# Mutating a nanobody against a glutaredoxin domain-containing protein

The target is a glutaredoxin domain-containing protein, or possibly one domain of it: MDVVIYSRRDCLETAVMRDYLTRMGVDFRELAVDGDAGARLAWEDLDGQVTPLLVIDQRRIVRGLDLTRLDQIFGFIGC

The starting nanobody, numbered sequentially like the target: QVQLVESGGGLVQAGGSLRLSCAASGFTVSTKFMRWYRQAPGKEREWVAAIAFRGGSTYYADSVKGRFTISRDNAKNTVYLQMNSLKPEDTAVYYCNVKMVTPDDELINYWGQGTQVTVSA

Modelled complex:
């Protein structure tokens, strides 16, 4: 599973997202839209309005801390 | 219907130059972040260069900085990769890429068929 988070360093919802993915055992990488111009433009290319923004398997986008959708996507990980 | 067609690959001696083209249809290249990737035999596909939709800012992998230049011609709806000072390590199939977001927040990656670049010593 390939998970990318577009984030900002001072975003509370990003911190909650990191904790969620860690608790679910999901590996991820992070692109800081406030520290890298390339990341900012890539985020805007995805119609980025908010952080966090997740891209899962280069196919599915989750905008913001949408716990219901996250549970639908990741809720079957484990036993 | 989104389509990308790469061309301009070939065999060239080290130190030579090639210009690759990516002809796009079904969308306007100036509205999207356009990217070049390459895949050498036995290796994973790797990012090479990108050109932004606004202002035309360009970005390059460290391995090609100063040698490759990405550009676009909006009138021809085409993106280019000018490849100078070619090295045997640049041998790969080169792919053009665009990403589209659906109304259901799904990401679709479109790729062309690729164009082979072979750099002989």
């Amino acid at each position: 599973m390939d998970v990318v988070i577009y984030s900002r360093r001072d975003c509370l919802e990003t911190a909650v997202m990191r904790d969620y993915l860690t608790r679910m055992g999901v590996d991820f990488r992070e692109l800081a839209v406030d520290g890298d111009a390339g990341a900012r433009l890539a985020w805007e290319d995805l119609d980025g309005q908010v952080t966090p923004l997740l891209v899962i398997d280069q196919r599915r986008i989750v905008r913001g801390l949408d716990l219901t959708r996250l549970d639908q996507i990741f809720g079957f990980i484990g036993c | 219907q989104v389509q990308l067609v790469e061309s301009g690959g070939g065999l060239v001696q080290a130190g030579g130059s090639l210009r690759l083209s990516c002809a796009a249809s079904g969308f306007t290249v100036s509205t999207k972040f356009m990217r070049w990737y390459r895949q050498a035999p036995g290796k994973e596909r790797e990012w090479v260069a990108a050109i932004a939709f606004r202002g035309g800012s360009t970005y390059y992998a460290d391995s090609v900085k100063g040698r490759f230049t990405i550009s676009r011609d909006n009138a021809k709806n085409t993106v280019y990769l000018q490849m100078n000072s070619l090295k045997p390590e640049d041998t790969a199939v080169y792919y053009c890429n665009v990403k589209m977001v659906t109304p259901d927040d799904e990401l679709i990656n479109y790729w062309g068929q690729g164009t082979q670049v072979t750099v002989s010593a």

All structures and binding outcomes here are computational predictions, and none has been measured.

1. L107T, in the binder's CDR3, is predicted to weaken binding relative to the starting design, which remains the incumbent. L107 rests against target L46, Q58 and R59, and its backbone hydrogen-bonds to that of R59. The mutant has no reliable modelled pose, but threonine is shorter and more polar, so it probably covers this patch less well.

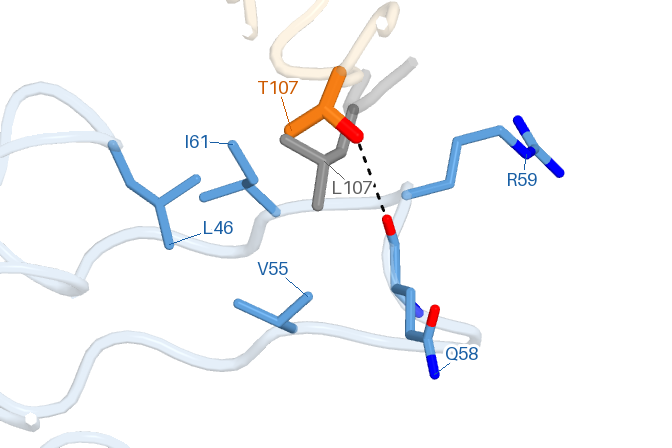
L107T beside target L46, Q58, R59 and I61, with the old side chain gray, the new one orange and target residues blue. Dashes in these pictures mark polar contacts in a single prediction; the text follows the consensus of the predictions, so the two can differ.

2. L107F is also predicted to impair binding. Phenylalanine keeps the position hydrophobic, yet the mutant cannot be placed on the target with confidence. Hydrophobicity alone seems insufficient beside target L46 and R59, where a rigid ring may fit less well than leucine.

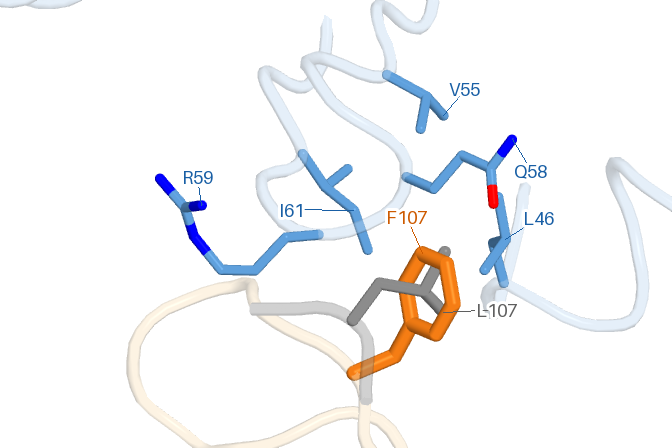
L107F with target L46, Q58, R59 and I61.

3. E106V, in CDR3, is predicted to be tolerated, with about the same result as the incumbent, and is not kept. Both glutamate and valine only graze target R59. The negative charge apparently contributes little in this design, even with an arginine nearby.

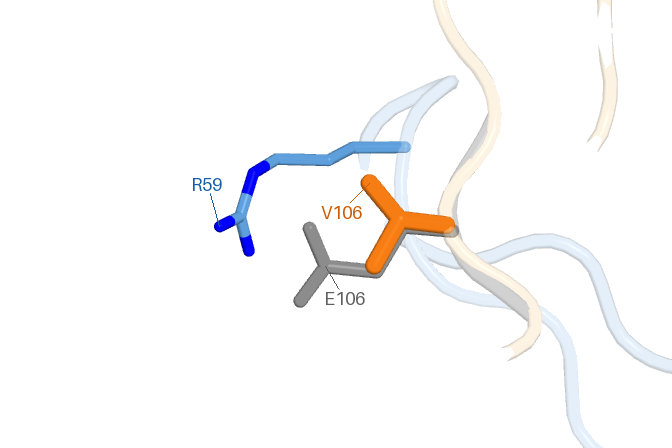
E106V next to target R59.

4. F33Y/A52L is predicted to be damaging. In the incumbent, F33 of CDR1 lies against target L41, A42 and D45 and makes a backbone hydrogen bond to D45, while A52 of CDR2 just reaches L41. No dependable pose emerges for the mutant. The added hydroxyl or the larger leucine could crowd this target helix, but their effects cannot be separated.

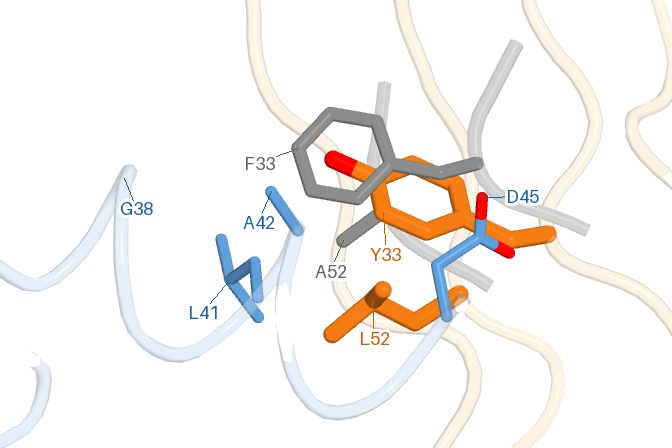
F33Y/A52L with target G38, L41, A42 and D45.

5. Y59V/D104Y is predicted to weaken binding. The binder's Y59, in CDR2, covers target G38 and L41, whereas its D104, in CDR3, has only a glancing contact with target R69. The mutant's placement is uncertain. Valine may be too short to reach the helix surface that a glycine leaves exposed, although the new tyrosine could also be responsible.

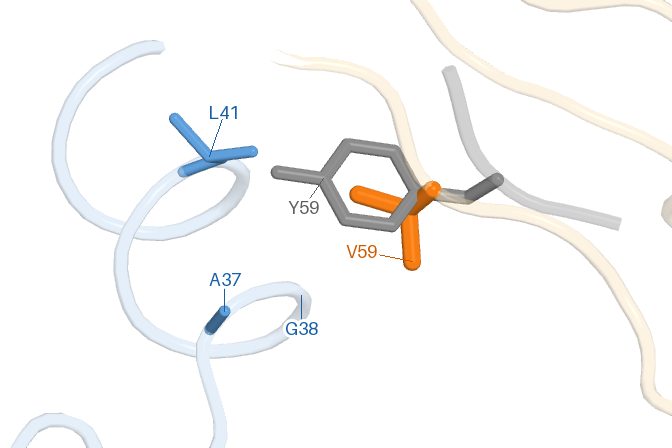
Y59V with target A37, G38 and L41.

6. F53G, in CDR2, is predicted to impair binding. The F53 ring leans on target E44 and D45, and without it the model finds no convincing arrangement. Even charged residues offer carbon atoms to pack against. Glycine gives up that packing and may also loosen the loop.

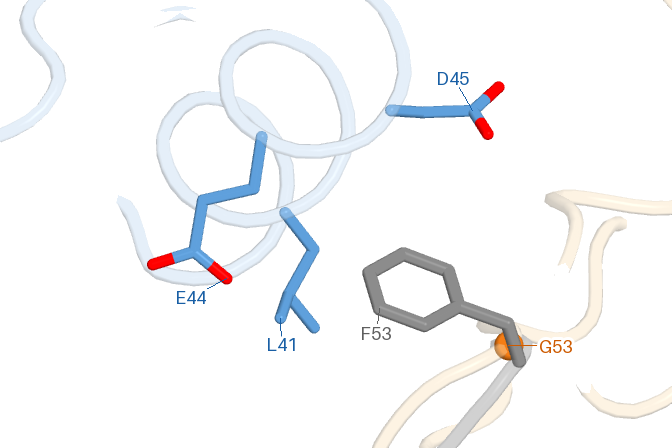
F53G with target L41, E44 and D45.

7. K32N/N109H is predicted to be severely damaging. The binder's K32, in CDR1, forms a salt bridge with target D45, and its N109, in CDR3, hydrogen-bonds to the backbone of target Q58. Removing a positive charge opposite an acidic residue is a plausible cause, but with two changes and no trustworthy pose, neither mutation can be singled out.

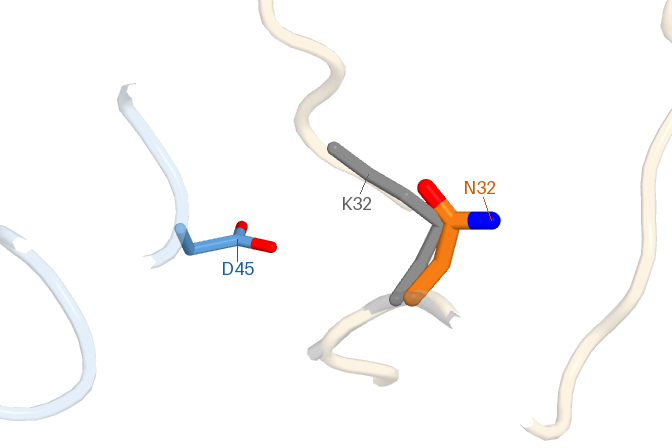
K32N near target D45, with the mutant laid onto the earlier design's pose.

8. Y59W/K99Q is predicted to be tolerated without a gain, so the incumbent stays. Tryptophan keeps the tyrosine's contact with target G38 but not with L41, which the binder's R54 now meets. In CDR3, K99 only brushes target D45, and glutamine has no consistent partner. These small losses and gains may offset each other.

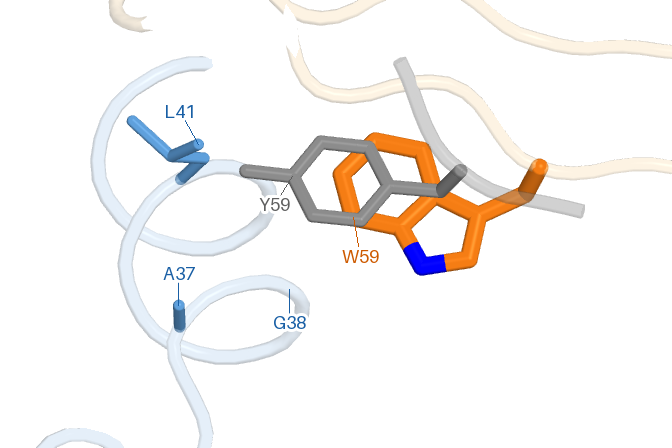
Y59W with target A37, G38 and L41.

9. F33N is predicted to improve binding, and this mutant becomes the incumbent. Where phenylalanine lay against target L41, A42 and D45, asparagine hydrogen-bonds to E44, D45 and the backbone of L41. Its neighbours rearrange too: binder K32 moves its salt bridge from target D45 to D47, and binder R35 gains one with D45. Binder Y59 shifts from target G38 to A37, and binder F53 loses contact with D45. A small amide seems to suit this acidic stretch better than a ring, both by donating hydrogen bonds and by letting the basic residues of CDR1 pair with separate carboxylates.

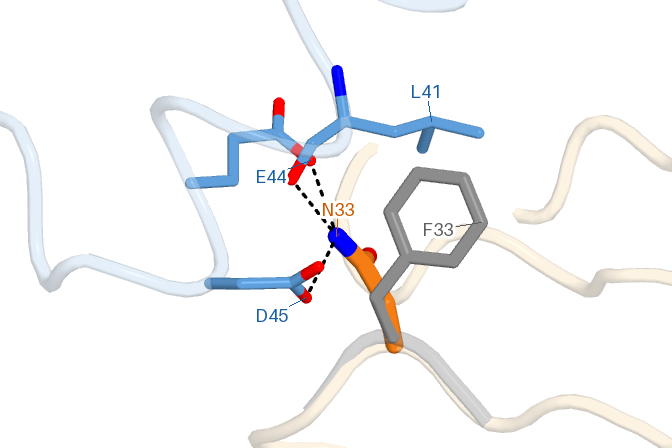
F33N with target L41, E44 and D45, with the old binder laid onto the new pose.

10. K32E/A52K is predicted to weaken binding sharply against the new incumbent. The first mutation reverses the charge that pairs with target D47, and the second puts a long, charged side chain where alanine only skims target L41. Repulsion and crowding are both reasonable explanations, and there is no reliable pose to decide between them.

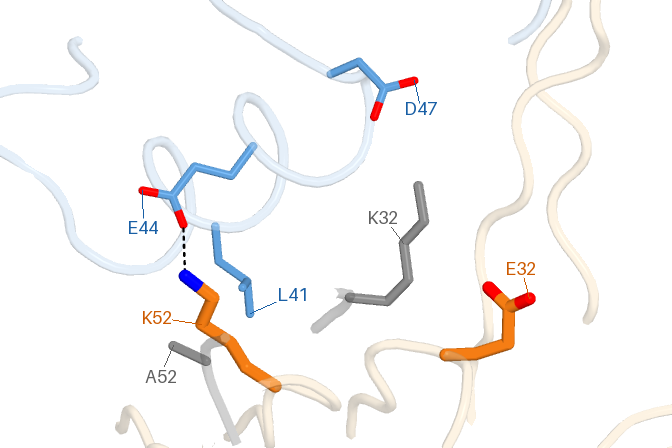
K32E/A52K with target L41, E44 and D47.

11. R54K/N109T is predicted to be advantageous, and both mutations join F33N in the incumbent. In CDR2, R54 sits against target E44, while the lysine makes only slight contact. At binder position 109, asparagine by now has no stable target contact, and neither does threonine. The contacts do not explain the gain or show which mutation provides it.

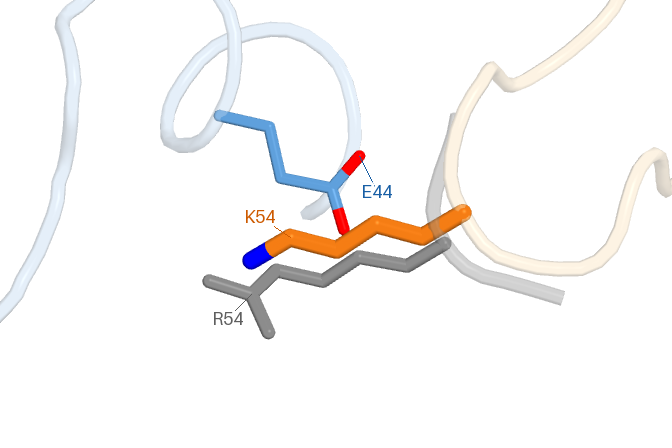
R54K beside target E44.

12. A52Y/V101A is predicted to impair binding severely. The binder's V101, in CDR3, nestles against target L46, D47 and I61, and alanine would fill less of that space. Tyrosine meanwhile adds bulk near target L41. The mutant cannot be positioned with confidence. Every enlargement of A52 so far accompanies a predicted loss, but always alongside another mutation, so a need for alanine remains unproven.

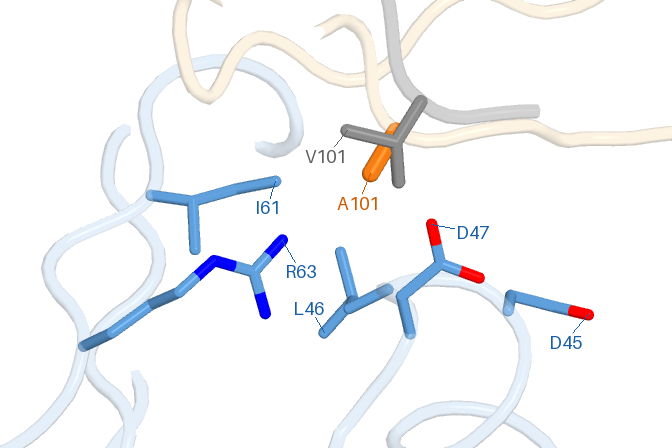
V101A with target L46, D47 and I61.

13. N33Q is predicted to be highly damaging. Glutamine carries the same amide that asparagine presents to target L41, E44 and D45, but one methylene further out, and no credible pose results. The hydrogen-bond network probably depends on reach as much as on polarity, which would explain why asparagine outperforms both glutamine and phenylalanine.

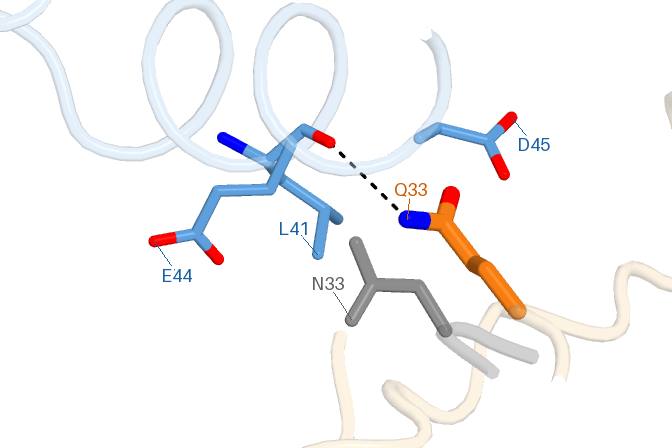
N33Q with target L41, E44 and D45.

14. K99H is predicted to strengthen binding and is carried forward. In the incumbent, lysine lies against target D45 without forming a salt bridge, and histidine does likewise. A compact ring might fit better beside an aspartate already engaged by binder N33 and R35, but the unchanged contact does not itself account for the improvement.

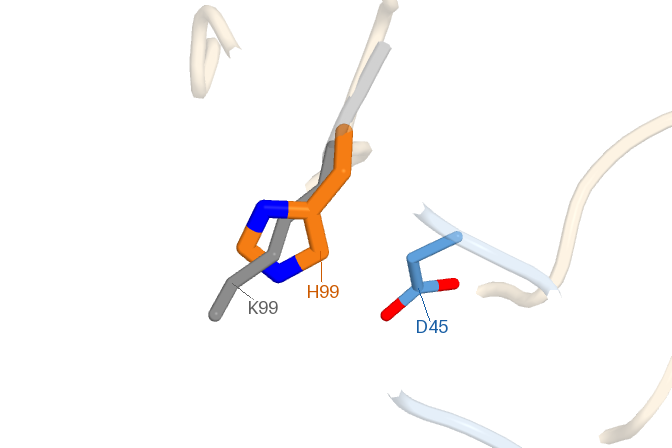
K99H beside target D45.

15. D105I/L107H is predicted to weaken binding greatly. The binder's D105, in CDR3, lies against target R63, forms a salt bridge with it and shares a backbone hydrogen bond with I61. Isoleucine holds none of these contacts. Histidine at binder position 107 still meets target L46 and R59, but a hydrogen bond to the Q58 backbone replaces the backbone pairing with R59. The combined loss suggests that CDR3 needs to stay aligned along this target strand.

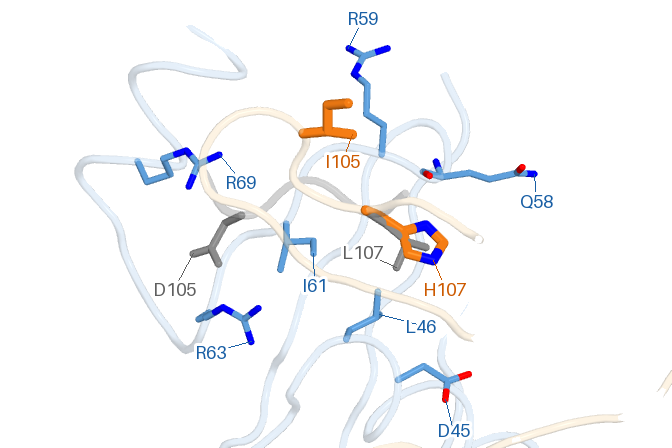
D105I/L107H with target L46, Q58, R59, I61 and R63.

16. R35V, in CDR1, is predicted to be very damaging. Valine cannot make the salt bridge to target D45 that appeared with F33N, and the mutant has no well-defined pose. As a single change, it is good evidence that this arginine matters to the modelled interface, most likely through its charge and reach.

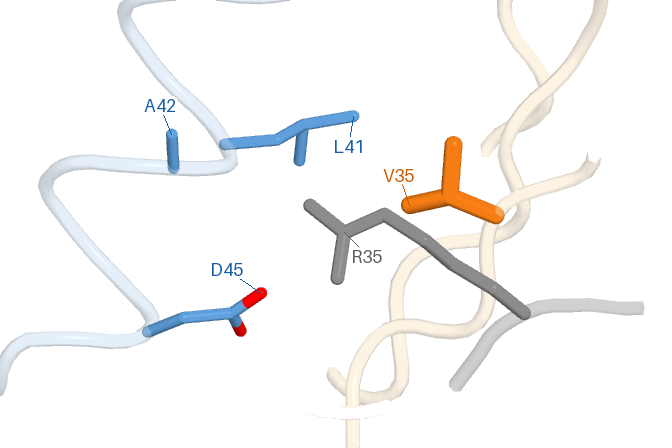
R35V with target L41, A42 and D45.

17. L107V is predicted to impair binding. Valine retains the contacts with target L46 and R59, including the backbone hydrogen bond, and even adds one with I61, so no lost partner explains the result. Since threonine and phenylalanine also fell short in the starting design, leucine's particular length and shape may give the best fit.

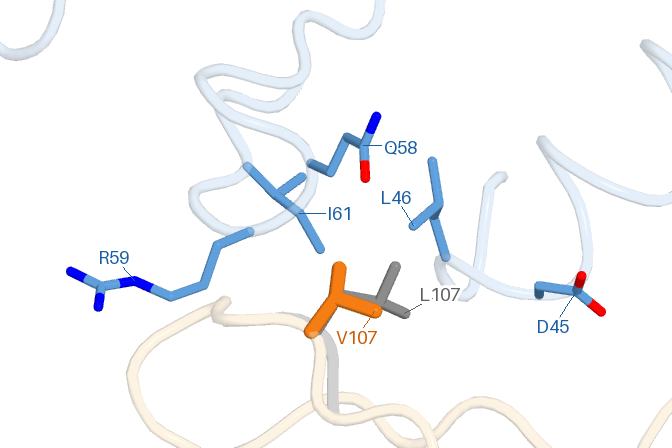
L107V with target L46, Q58, R59 and I61.

18. V101L is predicted to weaken binding by a large margin. Leucine still touches target L46 and D47 but loses I61. Elsewhere, binder K32 loses its salt bridge to target D47, binder F53 its contact with target E44, and binder D105 its backbone hydrogen bond to target I61. The larger side chain appears to act as a wedge, disturbing contacts in all three CDRs.

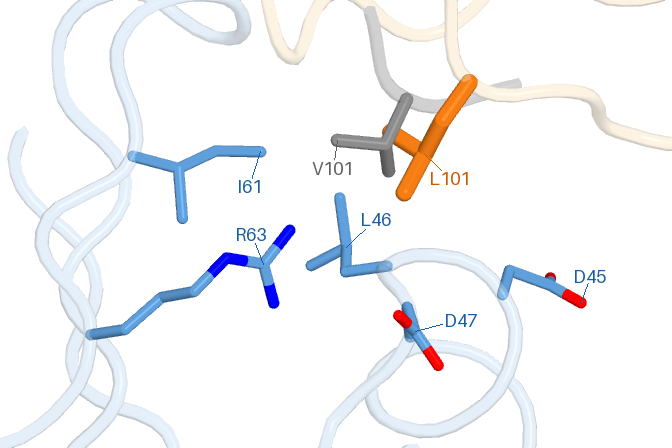
V101L with target L46, D47, I61 and R63.

The best design overall is mutant 14, which carries F33N/R54K/K99H/N109T: QVQLVESGGGLVQAGGSLRLSCAASGFTVSTKNMRWYRQAPGKEREWVAAIAFKGGSTYYADSVKGRFTISRDNAKNTVYLQMNSLKPEDTAVYYCNVHMVTPDDELITYWGQGTQVTVSA

It is predicted to bind far better than the starting nanobody, with moderate confidence in the modelled interface.

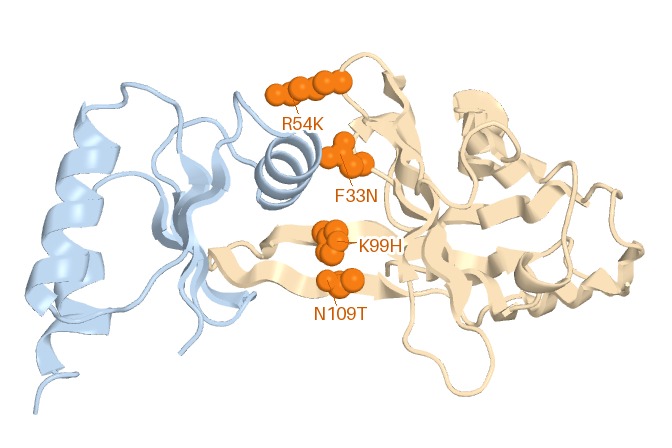
The final complex, with the target pale blue, the binder pale orange and the side chains of F33N/R54K/K99H/N109T as orange spheres.

Against the target's acidic E44, D45 and D47, the predictions favor a short hydrogen-bonding side chain flanked by positive charges. On the binder, N33 supplies the hydrogen bonds, R35 pairs with target D45, and K32 pairs with target D47. Histidine is preferred to lysine at binder position 99, and the binder's aromatic F53 and Y59 cover the helix at target E44 and at A37 and L41, respectively. K54 and T109 in the binder are supported only as a pair, with no clear structural reason.

Around target L46 and the strand from R59 to R63, the predictions favor closely sized aliphatic side chains, with valine at binder position 101 and leucine at 107. The binder's D105 and L107 hold the strand through backbone hydrogen bonds, and D105 also pairs with target R63. Binder E106 forms a salt bridge with target R59 in the final model, although valine was tolerated there in the starting design.

The single changes predicted to be worth avoiding in the binder are lengthening N33 or V101, stripping the ring from F53, removing the R35 charge, and replacing L107 with a smaller or aromatic residue. Losing the charge of K32 or D105, shrinking Y59 or V101, and enlarging A52 also look unfavorable, though that evidence comes only from double mutants.